Mutational analysis of a minibinder against a Heteroderinae LIM zinc-binding domain-containing protein

A loop leucine, met by side chains from neighboring binder helices, was the most distinctive residue of the target site. The target was a LIM zinc-binding domain-containing protein from Heteroderinae, possibly a single domain of it, and the starting design was a helical minibinder of 75 residues. Structures and binding changes alike came from a model's predictions and scoring, not from experiments.

Target sequence: MSMNFGSGGTSPNAKCEICEAEVKPSEKLVVEKHTMHSKCFKCAFCDVKLSVGACAMEPYLLPRYGPLFFCTDHMLTPPAQKKEQIIKKGYKEKGKKRA

Starting binder sequence: DEYDEEEYMIEQVIRFMARLIRQRNWREVRRFIRKFARRLASNRELRERLLDIFRESGNEELLDFFERELRRAAQ

Here is the predicted structure of the unmutated complex.
């Protein structure tokens, strides 16, 4: 029986807010109301795996890059430096343009 | 328009620590204090605001721990 509804249902759009690819239920993690692959829950600066009590999301990057999280080594880095690093690592702005 | 990287850093620390204290996550509070002890010791405003938060939490062991770590980092 197909029940639909919100974030589940027939919407196959559980989409990782980090990498923008589809997220299967077995890969899904929700942190601070943001859905992602569990493997994408890593410091955007240095790639160390994160735990919820030891990281922070950077609100300055949210509008253009989505909810990127940073470990305690990097969460206090100024937003401009965080942005510089994620661009160097190949993160793209959310939305368009990119193939 | 005008913003201060130091003020940004202070607000991030305070928000992070307040969240951990609300969750009673003393382990991560202590870990953060140890990791950043030198920076915390060198910034008077940040130190004073954290002291207020720790006093309000009622966790006297945490307050004592904080003061000891700052003293150690200042050596």
């Amino acid at each position: 029986m197909s029940m639909n509804f919100g974030s589940g249902g027939t919407s196959p759009n559980a989409k990782c807010e980090i990498c923008e690819a589809e997220v299967k239920p077995s890969e899904k993690l929700v942190v601070e109301k943001h859905t992602m692959h569990s493997k994408c829950f890593k410091c955007a600066f240095c790639d160390v795996k994160l735990s919820v009590g030891a990281c922070a999301m950077e609100p300055y990057l949210l509008p253009r890059y989505g909810p990127l999280f940073f470990c305690t080594d990097h969460m206090l880095t100024p937003p401009a430096q965080k942005k510089e690093q994620i661009i160097k690592k190949g993160y793209k702005e959310k939305g368009k343009k990119r193939a | 328009d005008e913003y201060d990287e130091e003020e940004y850093m202070i607000e991030q620390v305070i928000r992070f620590m307040a969240r951990l204290i609300r969750q009673r996550n003393w382990r991560e509070v202590r870990r953060f204090i140890r990791k950043f002890a030198r920076r915390l010791a060198s910034n008077r405003e940040l130190r004073e605001r954290l002291l207020d938060i720790f006093r309000e939490s009622g966790n006297e062991e945490l307050l004592d721990f904080f003061e000891r770590e700052l003293r150690r980092a200042a050596q």

That leucine, target L76, lay against binder M9 and V13 from helix 1 and F36 from helix 2. Binder F16 rested on target M75, while K35 formed a salt bridge with target D73 and a hydrogen bond with T72. On one flank, binder R19, L20 and E28 met the target loop spanning V52 to C55. On the other, binder E5 touched target P78, and Y8 touched P79 and hydrogen-bonded to E58. Each mutant was built on and compared with the template, the best design up to that point. All mutated positions refer to the binder.

1. The first mutant combined F to H at position 16, E to Q at position 28, F to L at position 32 and R to Y at position 39. Computed binding went down sharply. The binder shifted its pose, and H16 added hydrogen bonds to the backbone of target G53 and C55 while still touching M75. Q28 left target G53, L32 met T72, and Y39 met L76. The new contacts did not explain the decline, and no single mutation could be blamed.

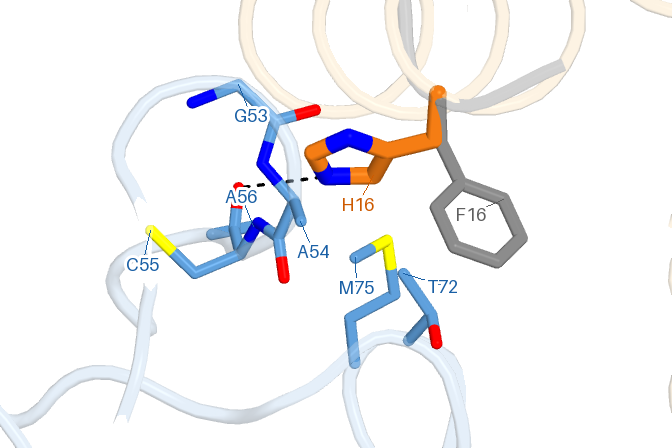
F to H at position 16 near target G53, C55 and M75, with the old binder overlaid on the new pose (old side chain gray, new side chain orange, target residues blue). The close-ups each come from a single predicted structure, whose polar contacts are dashed; some don't hold up in repeat predictions, and the text doesn't count them.

2. R to T at position 19, E to H at position 28, K to T at position 35 and F to L at position 36 together gave a mutant far inferior by the score. The model could not place it reliably. Removing the side chains that bonded to the backbone of target V52 and C55 (R19) and paired with D73 (K35) may have contributed, but neither effect was isolated.

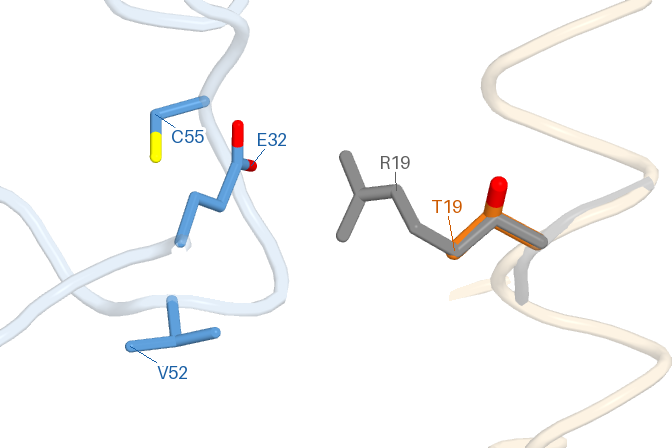
R to T at position 19 near target E32, V52 and C55, with the mutant overlaid on the template's pose.

3. With Y to N at position 8, V to Y at position 13, E to T at position 28 and F to S at position 36, predicted binding was greatly reduced. No dependable arrangement of the complex emerged. V13 and F36 had both covered target L76, so enlarging one and making the other small and polar plausibly disturbed that patch, although the remaining mutations could also have mattered.

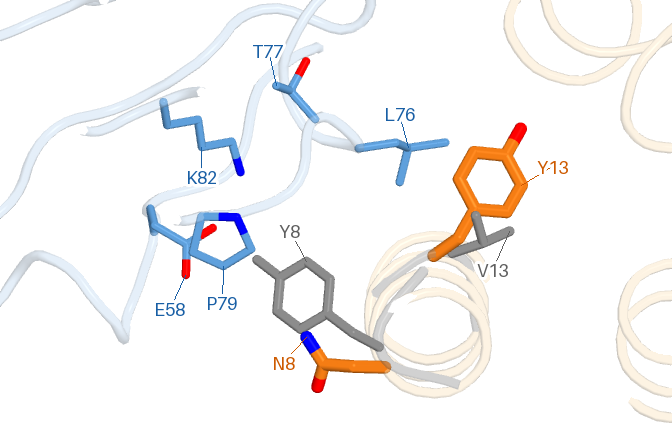
Y to N at position 8 and V to Y at position 13 near target E58, L76 and P79, overlaid on the template's pose.

4. The combination of E to M at position 5, F to Y at position 16, K to R at position 35 and F to L at position 36 was predicted to be very harmful. The original residues had touched target P78, M75, T72, D73 and L76, but the mutant's position was too uncertain to assign new contacts. Even largely conservative mutations were thus poorly tolerated together, and the starting design remained the template.

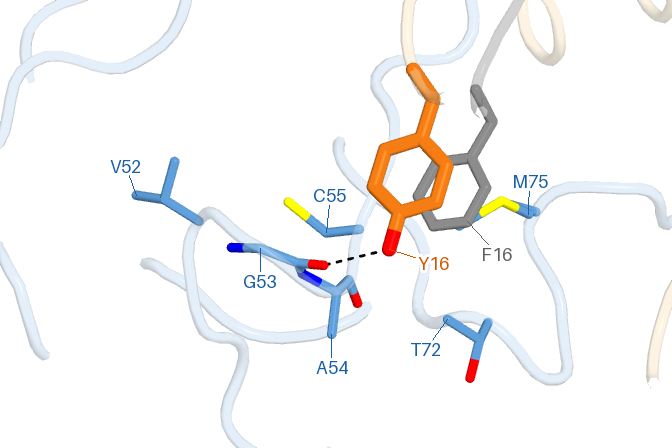
F to Y at position 16 near target V52 to C55, T72 and M75.

5. N to R at position 25 improved predicted binding. In the loop between binder helices 1 and 2, asparagine had only grazed target G53, whereas arginine lay against V52. Its longer side chain probably supplied the reach and the hydrocarbon surface to meet the valine. This mutant became the template.

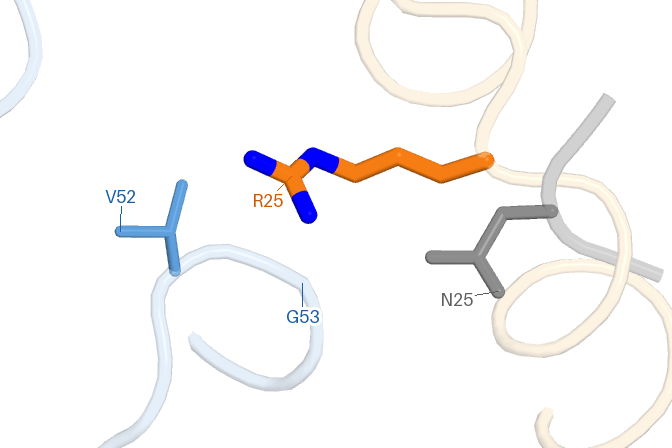
N to R at position 25 beside target V52 and G53.

6. E to N at position 28, R to L at position 39, L to M at position 40 and E to R at position 67 were introduced together, and computed binding went up. N28, in helix 2, stayed against target G53 and added a hydrogen bond to its backbone, which glycine leaves accessible. Binder F32 also settled onto target T72. L39 only skimmed target L76, and M40 and R67 made no lasting contact. The new hydrogen bond was a plausible contributor but was not tested alone. All four mutations were carried forward.

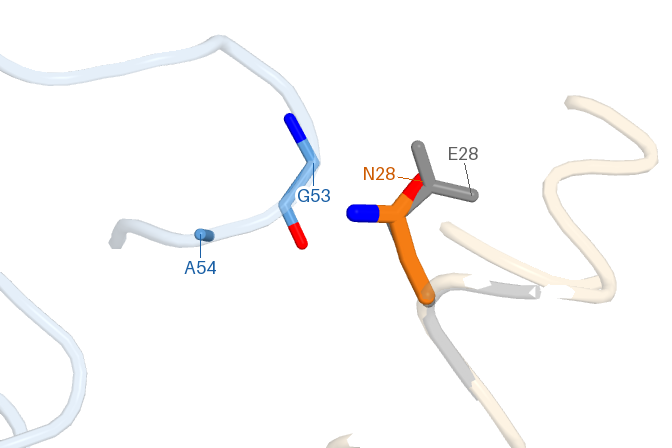
E to N at position 28 beside target G53 and A54.

7. F to M at position 32 was inferior by the score. The phenylalanine in helix 2 had spanned target T72 and M75, but methionine reached only T72. Binder E5 also lost target P78, and K35 lost its hydrogen bond to T72. A broad, rigid ring may have supported this region better than a flexible chain, and F32 was retained.

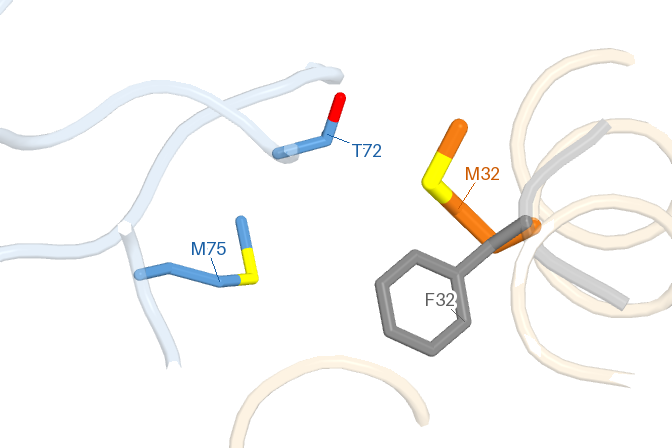
F to M at position 32 beside target T72 and M75.

8. R to Y at position 25 left predicted binding essentially unchanged. Tyrosine preserved the contact with target V52 and extended it to G53, suggesting that the positive charge was dispensable. The template kept R25.

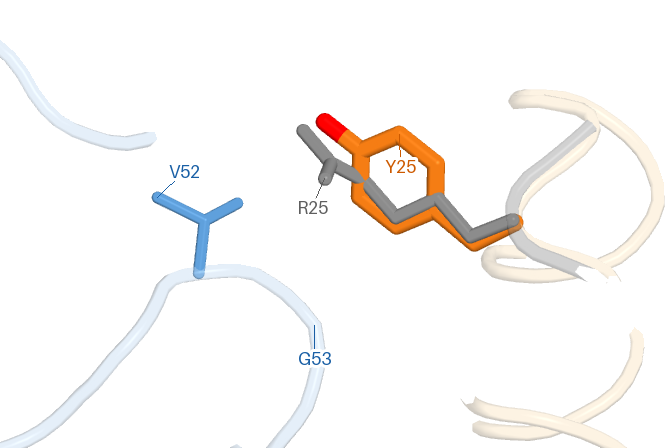
R to Y at position 25 beside target V52 and G53.

9. R to F at position 25 was predicted to be harmless, without a clear gain, and was not adopted. Phenylalanine covered target V52 and G53 as tyrosine had, so the hydroxyl appeared unimportant. What arginine and both aromatic residues shared, and asparagine lacked, was contact with V52.

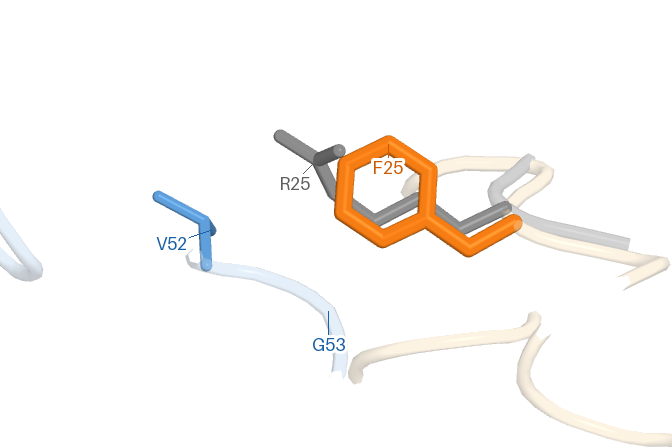
R to F at position 25 beside target V52 and G53.

10. After E to F at position 5, computed binding held about level. Near the start of helix 1, the ring rested on target P78 as glutamate had, and binder R15 picked up a contact with target P59. Aromatic rings often stack well on proline, but no advantage was evident here, and E5 stayed.

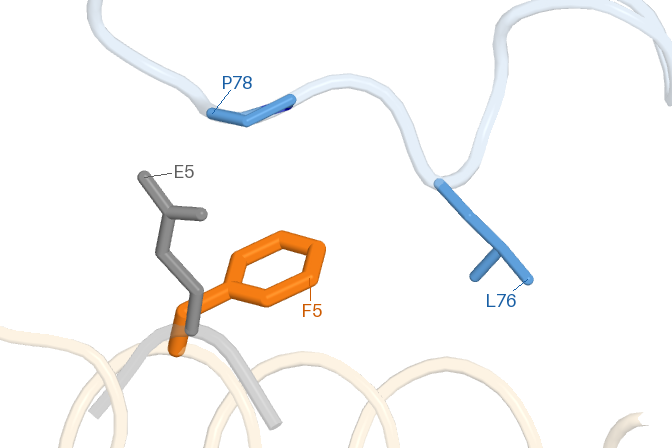
E to F at position 5 beside target L76 and P78.

11. E to G at position 5 was comparable to the template by the score. Removing the side chain abolished its contact with target P78, which implied that this peripheral contact contributed little. The mutation was not kept.

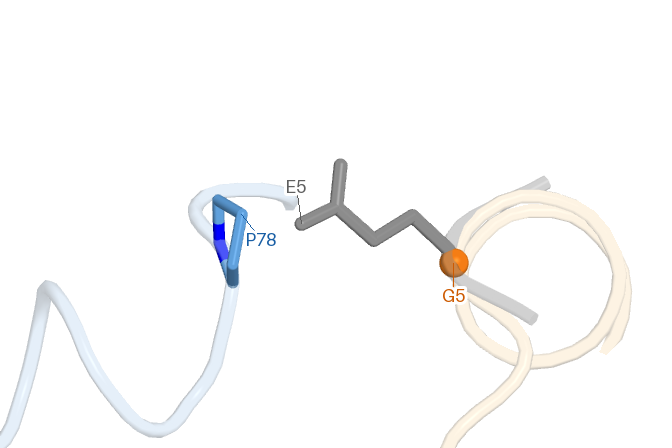
E to G at position 5 beside target P78.

12. V to N at position 13 greatly reduced predicted binding. Valine in helix 1 had pressed against target L76, whereas asparagine scarcely reached it. Target T72 also lost its packing with binder F32 and its hydrogen bond with K35. A polar amide probably suited the leucine surface poorly, since it would give up water without finding a bonding partner. V13 was retained.

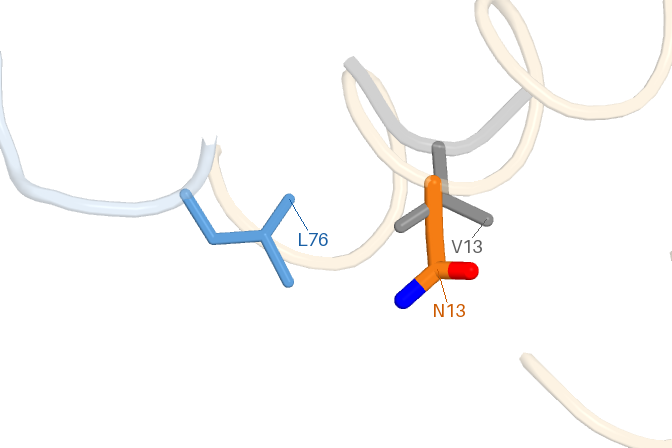
V to N at position 13 beside target L76.

13. Q to F at position 12 was predicted to be helpful. Glutamine in helix 1 had only brushed the surface, while phenylalanine nestled against target A56, E58, P59, M75 and L76. The ring probably filled an underused, largely nonpolar space between two target segments. Nearby, binder Y8 exchanged a hydrogen bond with target K82 for one with the Y60 backbone, binder F16 traded target G53 for A56, and binder F32 left target T72. This mutant became the template.

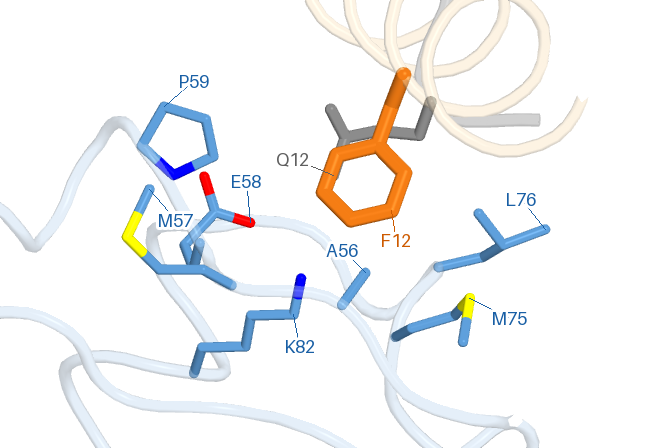
Q to F at position 12 among target A56 to P59, M75, L76 and K82.

14. With F to W at position 36, predicted binding was about the same. Tryptophan kept the contact with target L76, reached D73 and hydrogen-bonded to the T72 backbone. Binder F32 regained target T72, but K35 no longer packed against D73. These shifts may have offset one another, and the template kept F36.

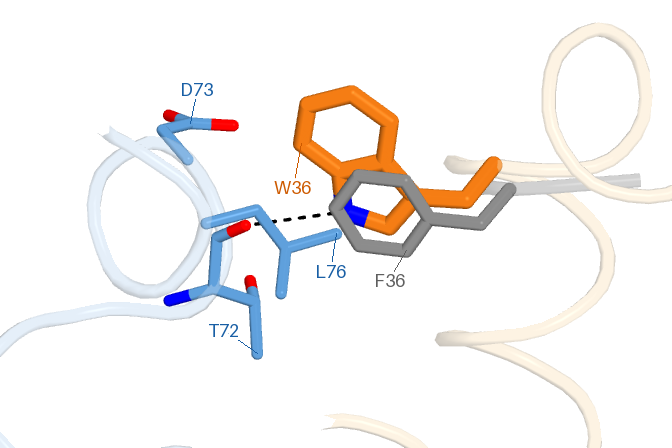
F to W at position 36 beside target T72, D73 and L76.

15. K to F at position 35 sent computed binding steeply down. Phenylalanine still touched target T72 from helix 2 but could not replace the salt bridge to D73. A new hydrogen bond from binder R31 to target T72, and new F32 contacts with target A54 and T72, did not compensate. The charge pair therefore appeared important, and K35 was retained.

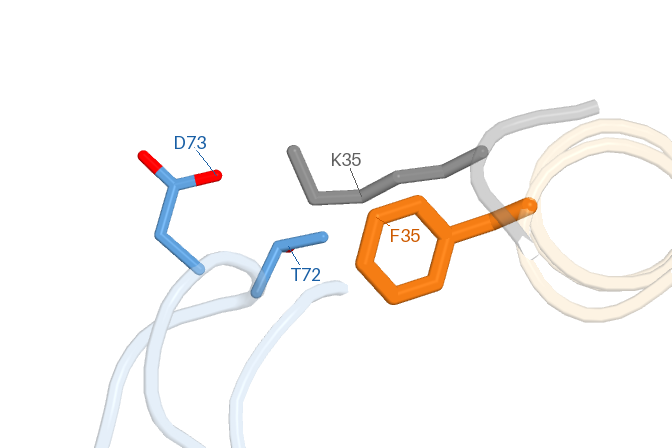
K to F at position 35 beside target T72 and D73.

16. E to V at position 5 made no appreciable difference to predicted binding and was not adopted. Valine took over the contact with target P78. Acidic, aromatic and branched side chains, and glycine too, had now performed alike, marking this position as permissive.

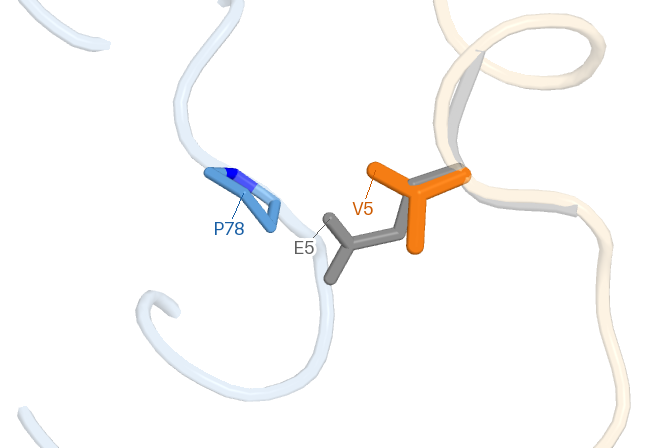
E to V at position 5 beside target P78.

17. L to Q at position 20 was predicted to be harmful. Glutamine in helix 1 still met target G53, as binder R25 now did, but neighboring R19 lost its hydrogen bond to the backbone of target C55. The nonpolar leucine may have seated the helix more favorably against this loop, and L20 stayed.

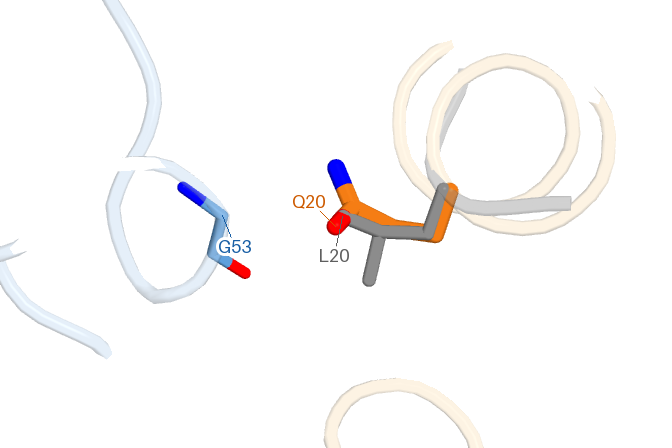
L to Q at position 20 beside target G53.

18. V to I at position 13 roughly matched the template by the score and was not carried forward. Isoleucine lay against target L76 as valine had. Taken with the asparagine mutant, this suggested that nonpolar character mattered more here than a small difference in size.

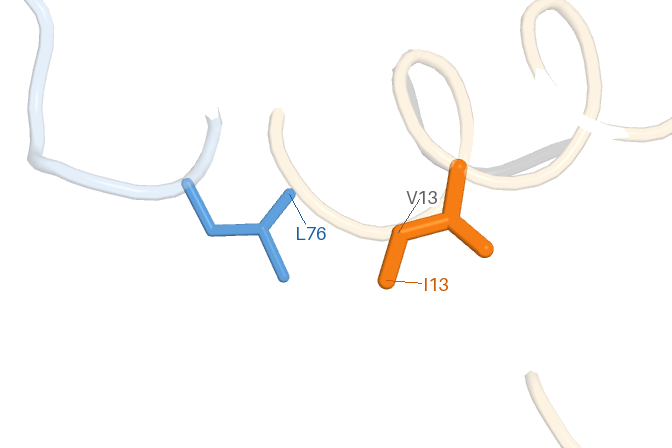
V to I at position 13 beside target L76.

The best design overall was mutant 13, which was far superior to the starting design by the score and had a confidently predicted interface. It carried F12, R25, N28, L39, M40 and R67 in place of the original residues.

Final binder sequence: DEYDEEEYMIEFVIRFMARLIRQRRWRNVRRFIRKFARLMASNRELRERLLDIFRESGNEELLDFFRRELRRAAQ

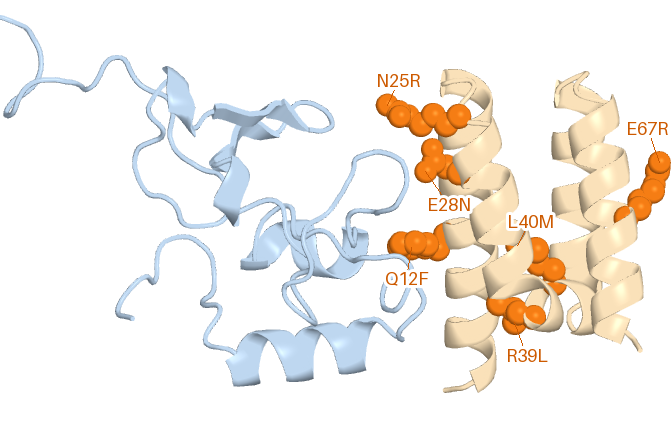
The whole final complex, with the target pale blue, the binder pale orange and the side chains that differ from the start as orange spheres.

Overall, the predictions favored a nonpolar center over target M75 and L76. On the binder, this meant phenylalanine at position 12 bridging to target A56 and P59, valine or isoleucine at position 13, phenylalanine at position 32, and phenylalanine or tryptophan at position 36. Binder F16 also belonged to this cluster, although it was never mutated alone.

Around that center, the predictions favored lysine at position 35 opposite target D73, leucine at position 20 against target G53, and a long or aromatic side chain at position 25 that reached target V52. Binder Y8 bonded to target E58 and Y60, binder R19 to target E32 and C55, and binder N28 to target G53, but their separate contributions were not established. Position 5 accepted every residue tested singly.

The predictions disfavored polar amides at positions 13 and 20, methionine at position 32, and exchanging the charge at position 35 for an aromatic ring. They also argued against replacing several established contact residues at once, since each such mutant shifted or lost its modelled pose and had much lower predicted binding.